Antibody recognition of the UPF0102 protein NE0719

Target, NE0719 from Pseudomonadota: MSSAGNKGSDAEQCAAAFLQQQKLTLLEKNYRCRFGEIDLIMREDDTVVFVEVRMRSSDRFGGAAASITAAKQSRLIRTARHYLAGHEGDFPCRFDAVLISGNRENEIEWIRNAFDES

Starting antibody Fv: VH: EVQLVESGGGLVQPGRSLRLSCAASGFTLSKYKMHWVRQAPGKGLEWVSGIRAKNDLAGYADSVKGRFIISRDNAKNSLHLQMNSLRVEDTALYYCAKQWSEKDSDRSYGTEGVFDVWGQGTTVTVSS VL: QSVLTQPPSVSGAPGQRVTISCTGSSSNSELEAGVHWYQQLPGTAPKLLIYDYTKRPSGVPDRFSGSKSGTSASLAITGLQAEDEADYYCQSIDLKRRRIVFGGGTRLTVL

Computed backbone of the complex, before any changes:
Amino acid sequence: MSSAGNKGSDAEQCAAAFLQQQKLTLLEKNYRCRFGEIDLIMREDDTVVFVEVRMRSSDRFGGAAASITAAKQSRLIRTARHYLAGHEGDFPCRFDAVLISGNRENEIEWIRNAFDES
Amino acid sequence: EVQLVESGGGLVQPGRSLRLSCAASGFTLSKYKMHWVRQAPGKGLEWVSGIRAKNDLAGYADSVKGRFIISRDNAKNSLHLQMNSLRVEDTALYYCAKQWSEKDSDRSYGTEGVFDVWGQGTTVTVSS
Amino acid sequence: QSVLTQPPSVSGAPGQRVTISCTGSSSNSELEAGVHWYQQLPGTAPKLLIYDYTKRPSGVPDRFSGSKSGTSASLAITGLQAEDEADYYCQSIDLKRRRIVFGGGTRLTVL
């Protein structure tokens, strides 16, 4: 349900602040429905941006930063569609990721279009 | 008592505009997702438009997109529907509907898109 | 065309049980987000009867019940009474189209 402990919550708050500095507007945090959960929902111009926040545990697993499993992608897409239904059904949207190294200076990697809605 | 009262309906010619209002009492309208649902004479229910509580993002049925504008007036605790370029097929009874609160119990996942309070409707007739 | 398919009419005698089906148009994508039921008595606004497939809001008699079975959802009314004569609508979220959708409605006649 909720993230375990303060590190997950701190990471999400840090990611939100970073994206707001990049001129995105925060619409909602921790949106939940029966299909899953989305960490951050932001707006950039006319686009709704669904953001997965991840804590970086090791850089040795290359690619992992951009690799969200197909199962997770499916859950994120369905959760996003649920969010948009009835109010924002025609808004363009995209799925980003924000990677945070939680133990030093908020090193933040922002990956735009981490995966496509299929 | 929680109540929604629609007004502003009437008889108009095709191509004209009309503005519907929905006055809310017994709750703060801006805290809830709100919707317009219409029903043509002798026909079923059709969702028209919705607006979110937190950020005023709005959605529209394909049949009205680009012609209708949903909005909220927090000072008057009211919902509105500006209907432009009206067509004969827009003739209907228009209901204001409140979406069930997302601040329900831990078991509230099932209330998204659920309309728990409806007004009695206001009639719009588009005829030449 | 309605995305959710309901029979146009059903009928029953007082005391009997009737069911009303609500079926999506494809692999149940229209039924995944919950199916809700409304009663519309003649000349009145719709009233919520059942939400999230099976749940009854406060004040709705337990002779109204809902269920989901694979490709459809159903509303059942037992102990049918004359005042149950009304139109009944199912409603859901169409995730594919990102729209709120209603079924076409079912007229219940009490014989």
């Amino acid at each position: 349900m909720s993230s375990a402990g303060n590190k997950g919550s701190d990471a999400e708050q840090c990611a939100a602040a970073f994206l707001q500095q990049q001129k995105l507007t925060l619409l909602e945090k921790n949106y939940r429905c029966r299909f899953g959960e989305i960490d951050l929902i932001m707006r950039e111009d006319d686009t709704v941006v669904f953001v997965e926040v991840r804590m970086r545990s090791s850089d040795r697993f290359g690619g992992a930063a951009a690799s969200i499993t197909a199962a997770k992608q499916s859950r994120l897409i369905r959760t996003a569609r649920h969010y948009l239904a009835g109010h924002e059904g025609d808004f363009p949207c995209r799925f980003d990721a924000v990677l945070i190294s939680g133990n030093r200076e908020n090193e933040i990697e922002w990956i735009r279009n981490a995966f496509d809605e299929s | 008592e929680v109540q929604l009262v629609e007004s502003g309906g009437g008889l108009v010619q095709p191509g004209r505009s009309l503005r519907l209002s929905c006055a809310a009492s017994g709750f703060t309208l801006s805290k809830y997702k709100m919707h317009w649902v219409r029903q043509a004479p002798g026909k079923g229910l059709e969702w028209v438009s919705g607006i979110r509580a937190k950020n005023d993002l709005a959605g529209y049925a394909d049949s009205v997109k680009g012609r209708f504008i949903i909005s909220r007036d927090n000072a008057k605790n009211s919902l509105h529907l500006q209907m432009n370029s009206l067509r004969v097929e827009d003739t209907a009874l228009y209901y204001c509907a409140k979406q069930w609160s997302e601040k329900d119990s831990d078991r509230s996942y099932g209330t998204e898109g659920v309309f728990d309070v409806w007004g009695q409707g206001t009639t719009v007739t588009v005829s030449s | 065309q309605s995305v959710l398919t309901q029979p146009p009419s059903v009928s029953g005698a007082p005391g009997q049980r009737v069911t009303i089906s609500c079926t999506g148009s494809s692999s149940n994508s229209e039924l995944e987000a919950g199916v809700h039921w409304y009663q519309q008595l003649p000349g009145t606004a719709p009233k919520l009867l059942i939400y999230d497939y099976t749940k009854r809001p406060s004040g709705v008699p337990d002779r109204f019940s809902g269920s989901k079975s694979g490709t459809s959802a159903s509303l059942a009314i037992t102990g049918l009474q004359a005042e149950d004569e009304a139109d009944y609508y199912c409603q859901s979220i169409d995730l594919k189209r990102r729209r709120i959708v209603f079924g076409g409605g079912t007229r219940l006649t009490v014989l």

The site centered on a target helix bearing Arg78, Arg81, His82 and Tyr83, and on the following loop, from Ala85 to Phe91. Beside these lay the segment from Arg32 to Phe35. Antibody residues are marked HC (heavy chain) or LC (light chain) and numbered sequentially along each chain; unmarked residues belong to the target.

At the start, CDR-H2 met His87 and Glu88, CDR-L3 lay against the helix and loop, and CDR-H3, CDR-L1 and CDR-L2 reached the adjoining segment. All structures and shifts in binding were computational predictions, untested by experiment. Each design was compared with the parent sequence from which it was made, the best available at that point.

1. HC Tyr109→Met, LC Asp52→Tyr and LC Ile100→Asn together were strongly disfavored by the calculation. In CDR-H3, the tyrosine had rested against Arg32, Cys33 and Arg34, whereas methionine found no stable partner. CDR-L2 lost its salt bridge to Arg34, and CDR-L3 traded nonpolar contact with Gly86 for a hydrogen bond to its backbone. Removing both an aromatic ring and a countercharge from Arg34 probably contributed, although no mutation was isolated.

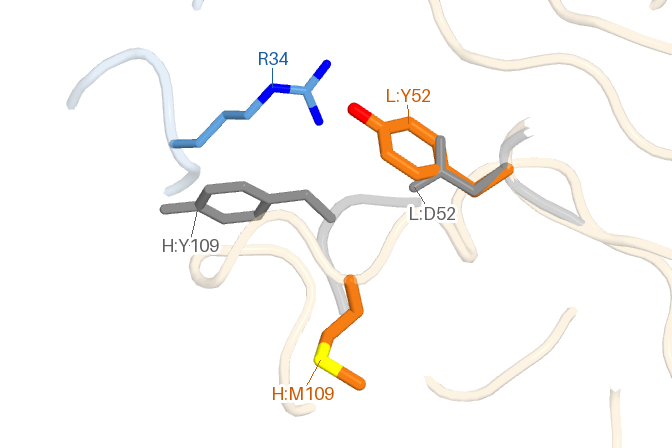
HC Tyr109→Met and LC Asp52→Tyr near Arg34, with the old binder laid onto the new pose, old side chains in gray, new ones in orange and target residues in blue. Throughout, dashed lines are the polar contacts of just the one model drawn; the text counts only contacts that most of the models share.

2. With HC Arg52→Asn, LC Ala33→Trp and LC Leu95→Glu, the modelled interface deteriorated sharply. Asparagine in CDR-H2 hydrogen-bonded to Tyr83, His87 and Glu88 but could not replace the arginine's salt bridges to Glu28 and Glu88. Glutamate in CDR-L3 paired with Arg81, giving up the leucine's fit against Phe35, Arg81 and His82. The CDR-L1 tryptophan reached that same patch, yet the gains apparently fell short of the losses.

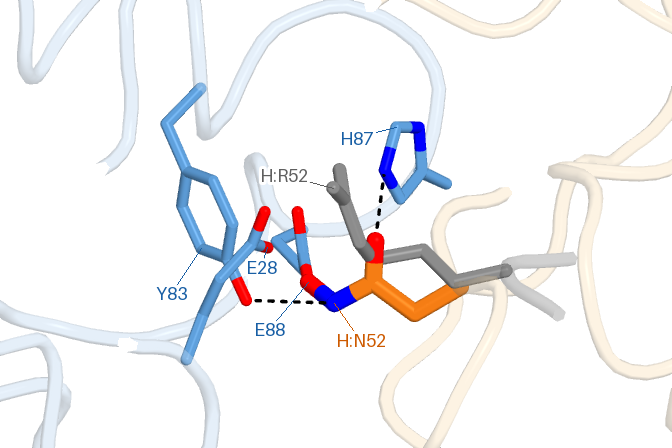
HC Arg52→Asn among Glu28, Tyr83, His87 and Glu88.

3. The charge reversal HC Lys54→Glu left the modelled interface about as good as before. This CDR-H2 lysine had formed a salt bridge with Glu28, and glutamate made no lasting contact. The bridge therefore seemed dispensable, as ion pairs exposed to water often are.

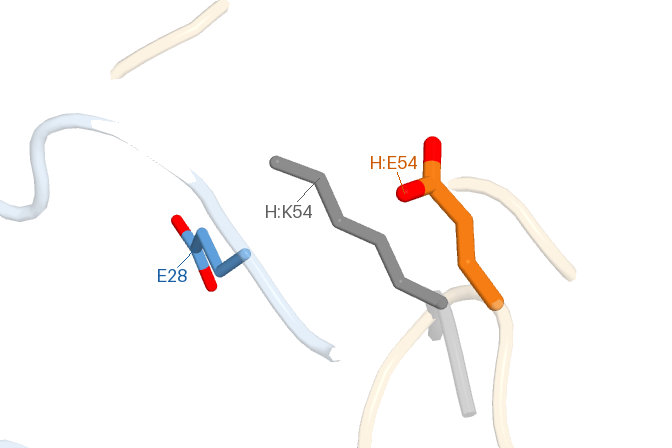
HC Lys54→Glu beside Glu28.

4. HC Leu57→Ile, also in CDR-H2, was neither favored nor disfavored by the calculation. Isoleucine stayed against Leu27 and Glu88 but lost Phe91, and neighboring HC Ala58 lost its backbone hydrogen bond to His87. The site appeared to tolerate a differently branched hydrophobic side chain.

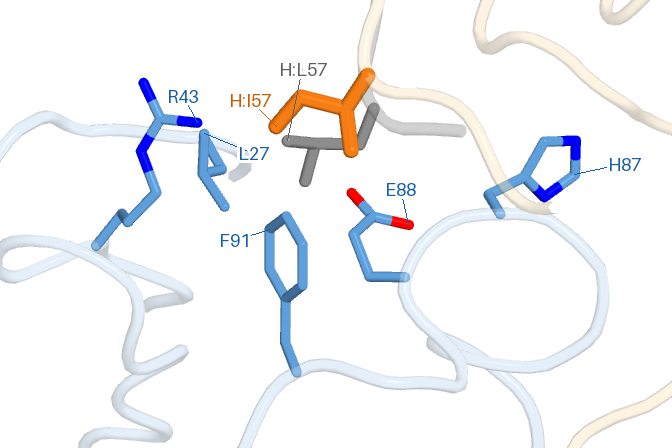
HC Leu57→Ile with Leu27, Arg43, His87, Glu88 and Phe91.

5. The combination of HC Gly59→Leu, LC Gly34→Lys and LC Arg99→Phe was heavily disfavored by the calculation. In the parent sequence, HC Gly59 in CDR-H2 shared a backbone hydrogen bond with His87, LC Gly34 in CDR-L1 grazed Arg34, and LC Arg99 in CDR-L3 paired with Asp90. The variant could not be placed reliably on the target, so its contacts were unknown. Crowding where the glycines had been and loss of the ion pair were possible causes.

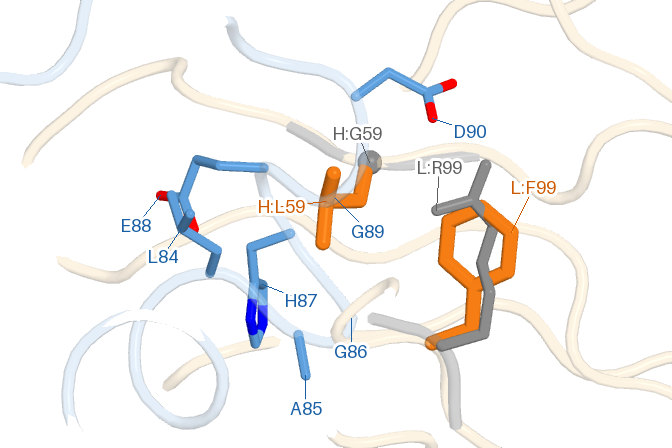
HC Gly59→Leu and LC Arg99→Phe laid onto the earlier design's pose, along the target from Leu84 to Asp90.

6. HC Gly50→Ser, HC Ala58→Glu and LC Ala33→Ile made little difference to the calculation. In CDR-H2, serine only brushed His87, while HC Glu58 still bonded to it through the backbone, an interaction that needs no particular side chain. Isoleucine in CDR-L1 lay against Phe35 as alanine had. The starting antibody remained the parent sequence.

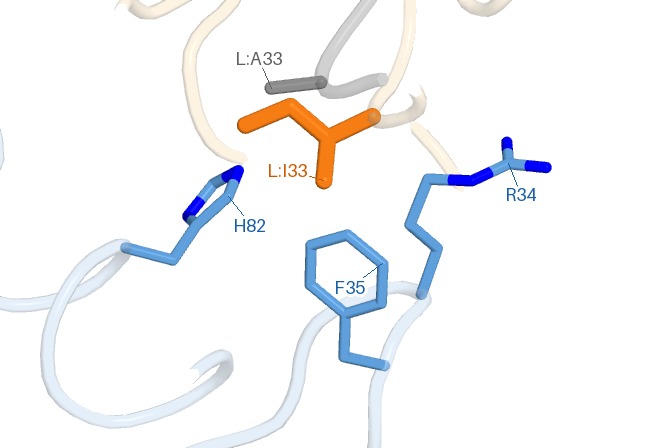
LC Ala33→Ile near Arg34, Phe35 and His82.

7. With HC Ile51→Thr alone, the modelled interface improved. This CDR-H2 isoleucine had only marginal contact with His87, and threonine was similarly peripheral to Gly86 and His87, so the contacts did not explain the gain. The smaller, more polar residue may have let the antibody loop settle differently. The mutation entered the parent sequence.

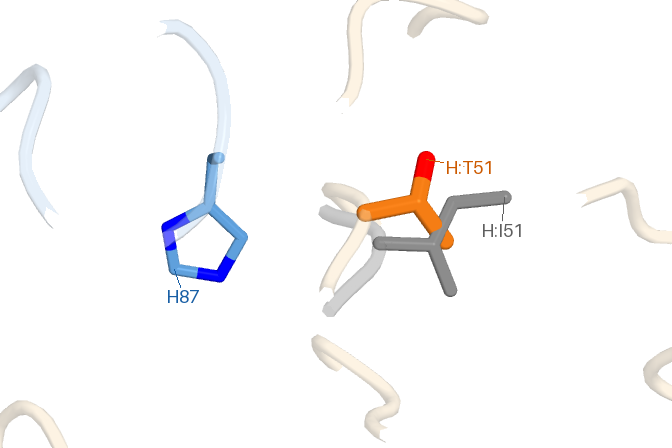
HC Ile51→Thr near His87.

8. The reversion HC Thr51→Ile, joined in CDR-H2 by HC Arg52→Asn and HC Leu57→Phe, was disfavored by the calculation. Asparagine hydrogen-bonded to Tyr83 but lacked the arginine's salt bridge to Glu88. Phenylalanine kept the leucine's contacts with Arg43 and Phe91 and exchanged Glu88 for Val48. Reduced contact with Glu88 may have mattered, but removing the threonine could have explained the decline by itself.

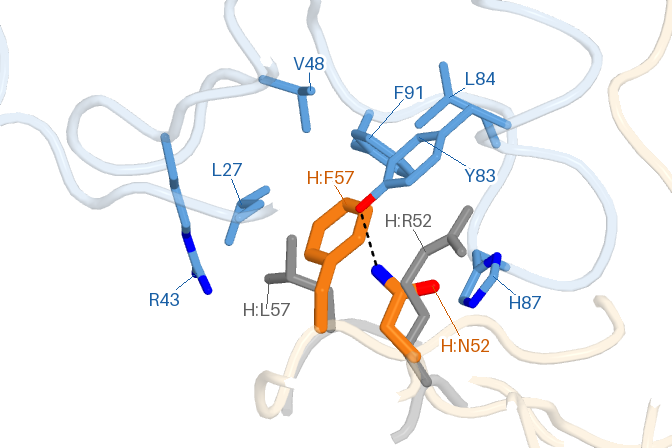
HC Leu57→Phe and HC Arg52→Asn with target residues including Arg43, Val48, Tyr83, His87 and Phe91.

9. After HC Lys33→Tyr, LC Ala33→Phe and LC Ile100→Leu, the modelled interface deteriorated greatly. The CDR-H1 tyrosine stayed against His87 and added a hydrogen bond to Glu28, and the new leucine preserved contact with Gly86. Phenylalanine covered His82 as well as Phe35, while LC Leu95 lost both. The ring may have displaced a well-fitted neighbor, although the other mutations could have shared responsibility.

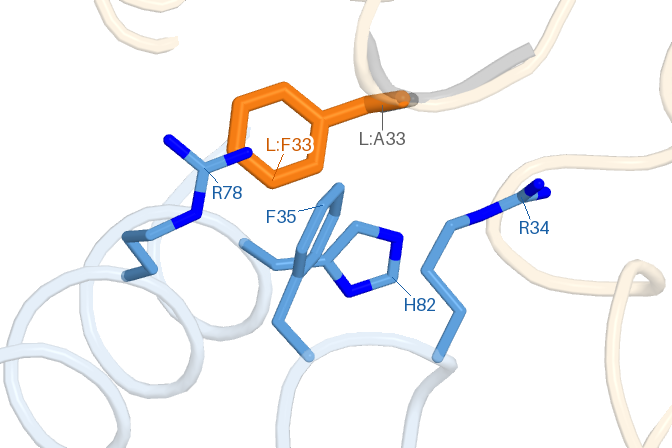
LC Ala33→Phe with Arg34, Phe35, Arg78 and His82.

10. A design carrying HC Glu112→Asp, HC Gly113→His and LC Arg99→Lys was favored by the calculation. The conservative mutations preserved their contacts, aspartate with His82 and lysine with Asp90. Where glycine in CDR-H3 had offered no steady contact, histidine lay against His82 and Ala85 and hydrogen-bonded to the backbone of each. Backbone groups near a helix end often have bonding capacity to spare, making histidine the likeliest contributor, though it was not tested alone. HC Tyr109 lost touch with Arg34, and all three mutations were carried forward.

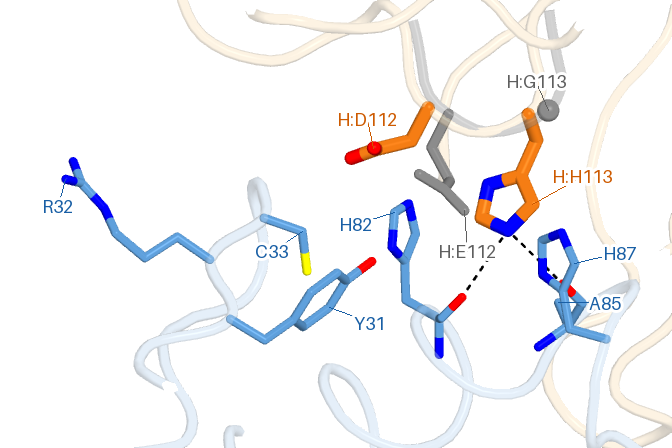
HC Glu112→Asp and HC Gly113→His with Tyr31, Arg32, Cys33, His82, Ala85 and His87.

11. HC Asn55→Arg, LC Leu95→Val and LC Ile100→Thr caused the modelled interface to deteriorate severely. Arginine in CDR-H2 lost the asparagine's contacts with Leu27 and Glu88, and nearby HC Arg52 left Glu88 and the Tyr83 backbone for Glu28. In CDR-L3, the shorter valine reached Arg81 but not Phe35 or His82, and threonine scarcely met Gly86. Looser packing and the rearranged polar network were both plausible causes.

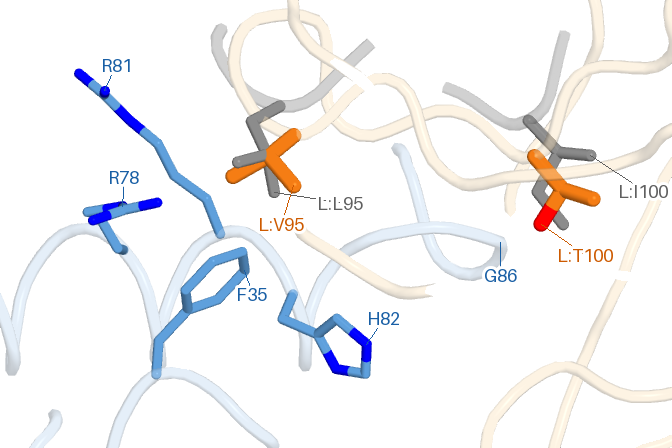
LC Leu95→Val and LC Ile100→Thr with Phe35, Arg78, Arg81, His82 and Gly86.

12. The calculation was essentially indifferent to HC Ala58→Ser. The backbone hydrogen bond from this CDR-H2 position to His87 gave way to glancing contacts along the target loop. As in design 4, that bond appeared expendable, and the parent sequence stood.

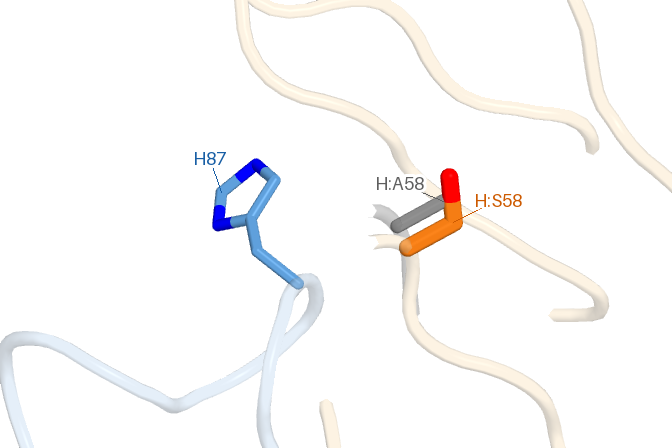
HC Ala58→Ser beside His87.

13. With HC Asn55→Thr, LC Tyr53→Asn and LC Lys99→Arg, the modelled interface neither improved nor deteriorated appreciably. Threonine gave up Leu27 and Glu88, the CDR-L2 position remained at the fringe of Arg34, and arginine paired with Asp90 as lysine had. This suggested that the HC Asn55 contacts were not essential and that either basic residue could serve Asp90. None of the mutations was kept.

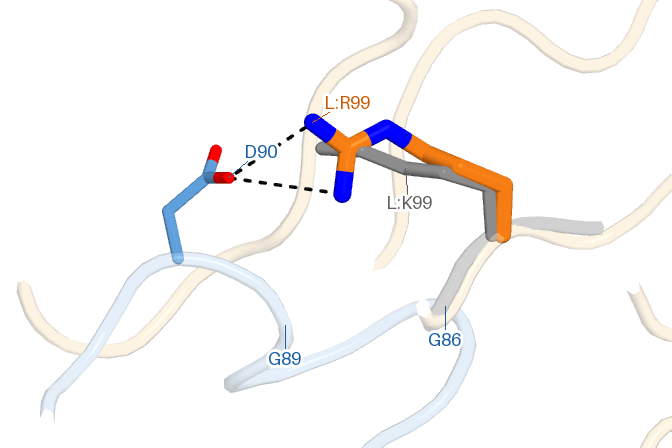
LC Lys99→Arg with Gly86, Gly89 and Asp90.

14. HC Ser108→Thr was roughly neutral in the calculation. Neither residue at this CDR-H3 position engaged the target steadily, so the added methyl group presumably had nothing to act on.

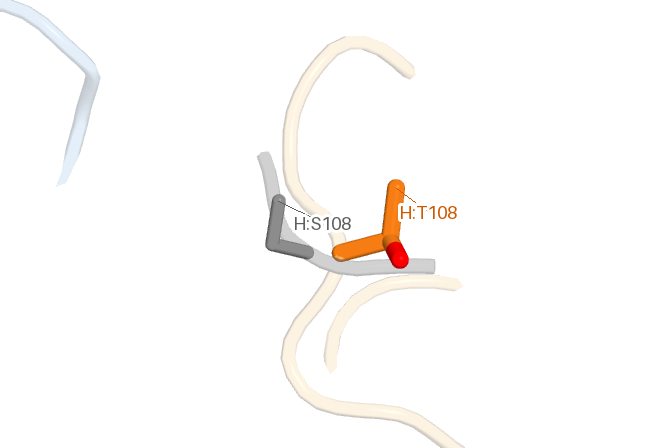
HC Ser108→Thr, with no target residue close enough to be drawn.

15. On its own, LC Ile100→His was disfavored by the calculation. Isoleucine in CDR-L3 had sat against Gly86, whereas histidine only skimmed Ala85 and Gly86. Elsewhere, HC Arg52 gained a salt bridge to Glu28 but lost its bond to the Tyr83 backbone, and HC Asp112 left His82. Glycine exposes its backbone to close approach, and the polar ring probably fitted that surface less well.

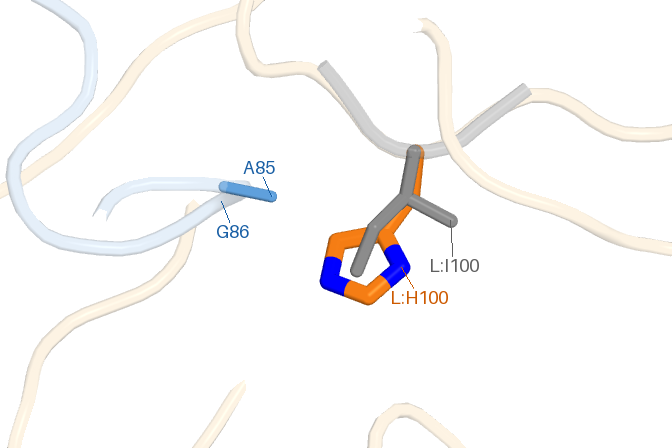
LC Ile100→His beside Ala85 and Gly86.

Design 10 was the best overall and was strongly favored by the calculation over the starting antibody, with a confidently modelled interface. It carried HC Ile51→Thr, HC Glu112→Asp, HC Gly113→His and LC Arg99→Lys.

Final sequence: VH: EVQLVESGGGLVQPGRSLRLSCAASGFTLSKYKMHWVRQAPGKGLEWVSGTRAKNDLAGYADSVKGRFIISRDNAKNSLHLQMNSLRVEDTALYYCAKQWSEKDSDRSYGTDHVFDVWGQGTTVTVSS VL: QSVLTQPPSVSGAPGQRVTISCTGSSSNSELEAGVHWYQQLPGTAPKLLIYDYTKRPSGVPDRFSGSKSGTSASLAITGLQAEDEADYYCQSIDLKRRKIVFGGGTRLTVL

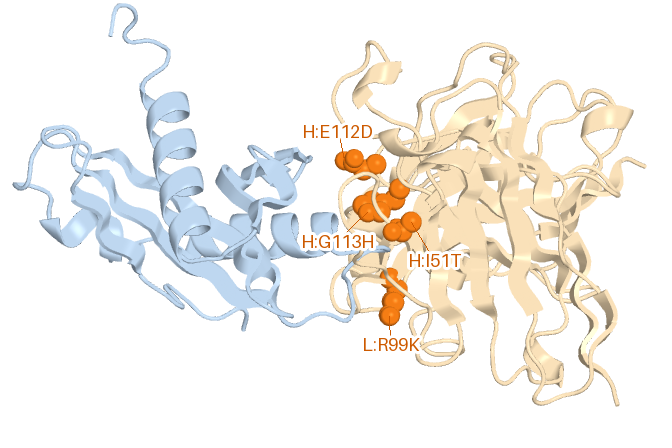
The whole final complex, with the target in pale blue, the antibody in pale orange and side chains that differ from the start as orange spheres.

The predictions favored a binder that enclosed the end of the target helix and the loop after it. On the heavy chain, this meant HC Arg52 against Tyr83, His87 and Glu88, threonine beside it at HC position 51, and probably the hydrogen-bonding ring of HC His113 at His82 and Ala85. On the light chain, it meant closely fitted aliphatic residues, LC Leu95 on Phe35, Arg81 and His82 and LC Ile100 on Gly86, with lysine or arginine at LC position 99 facing Asp90. LC Arg98 bonded extensively to the loop backbone but was never varied. Aromatic HC Tyr109 and acidic LC Asp52 appeared to suit the basic segment around Arg32 and Arg34, though they were changed only together.

The calculation disfavored every design that replaced LC Ile100. It also disfavored those that replaced HC Arg52 or LC Leu95, put a large aromatic residue at LC position 33, or enlarged HC Gly59 and LC Gly34, although these warnings came only from combined mutations. HC positions 54, 58 and 108 tolerated the mutations tried. Overall, the predictions favored adding contacts where the existing close packing could stay in place.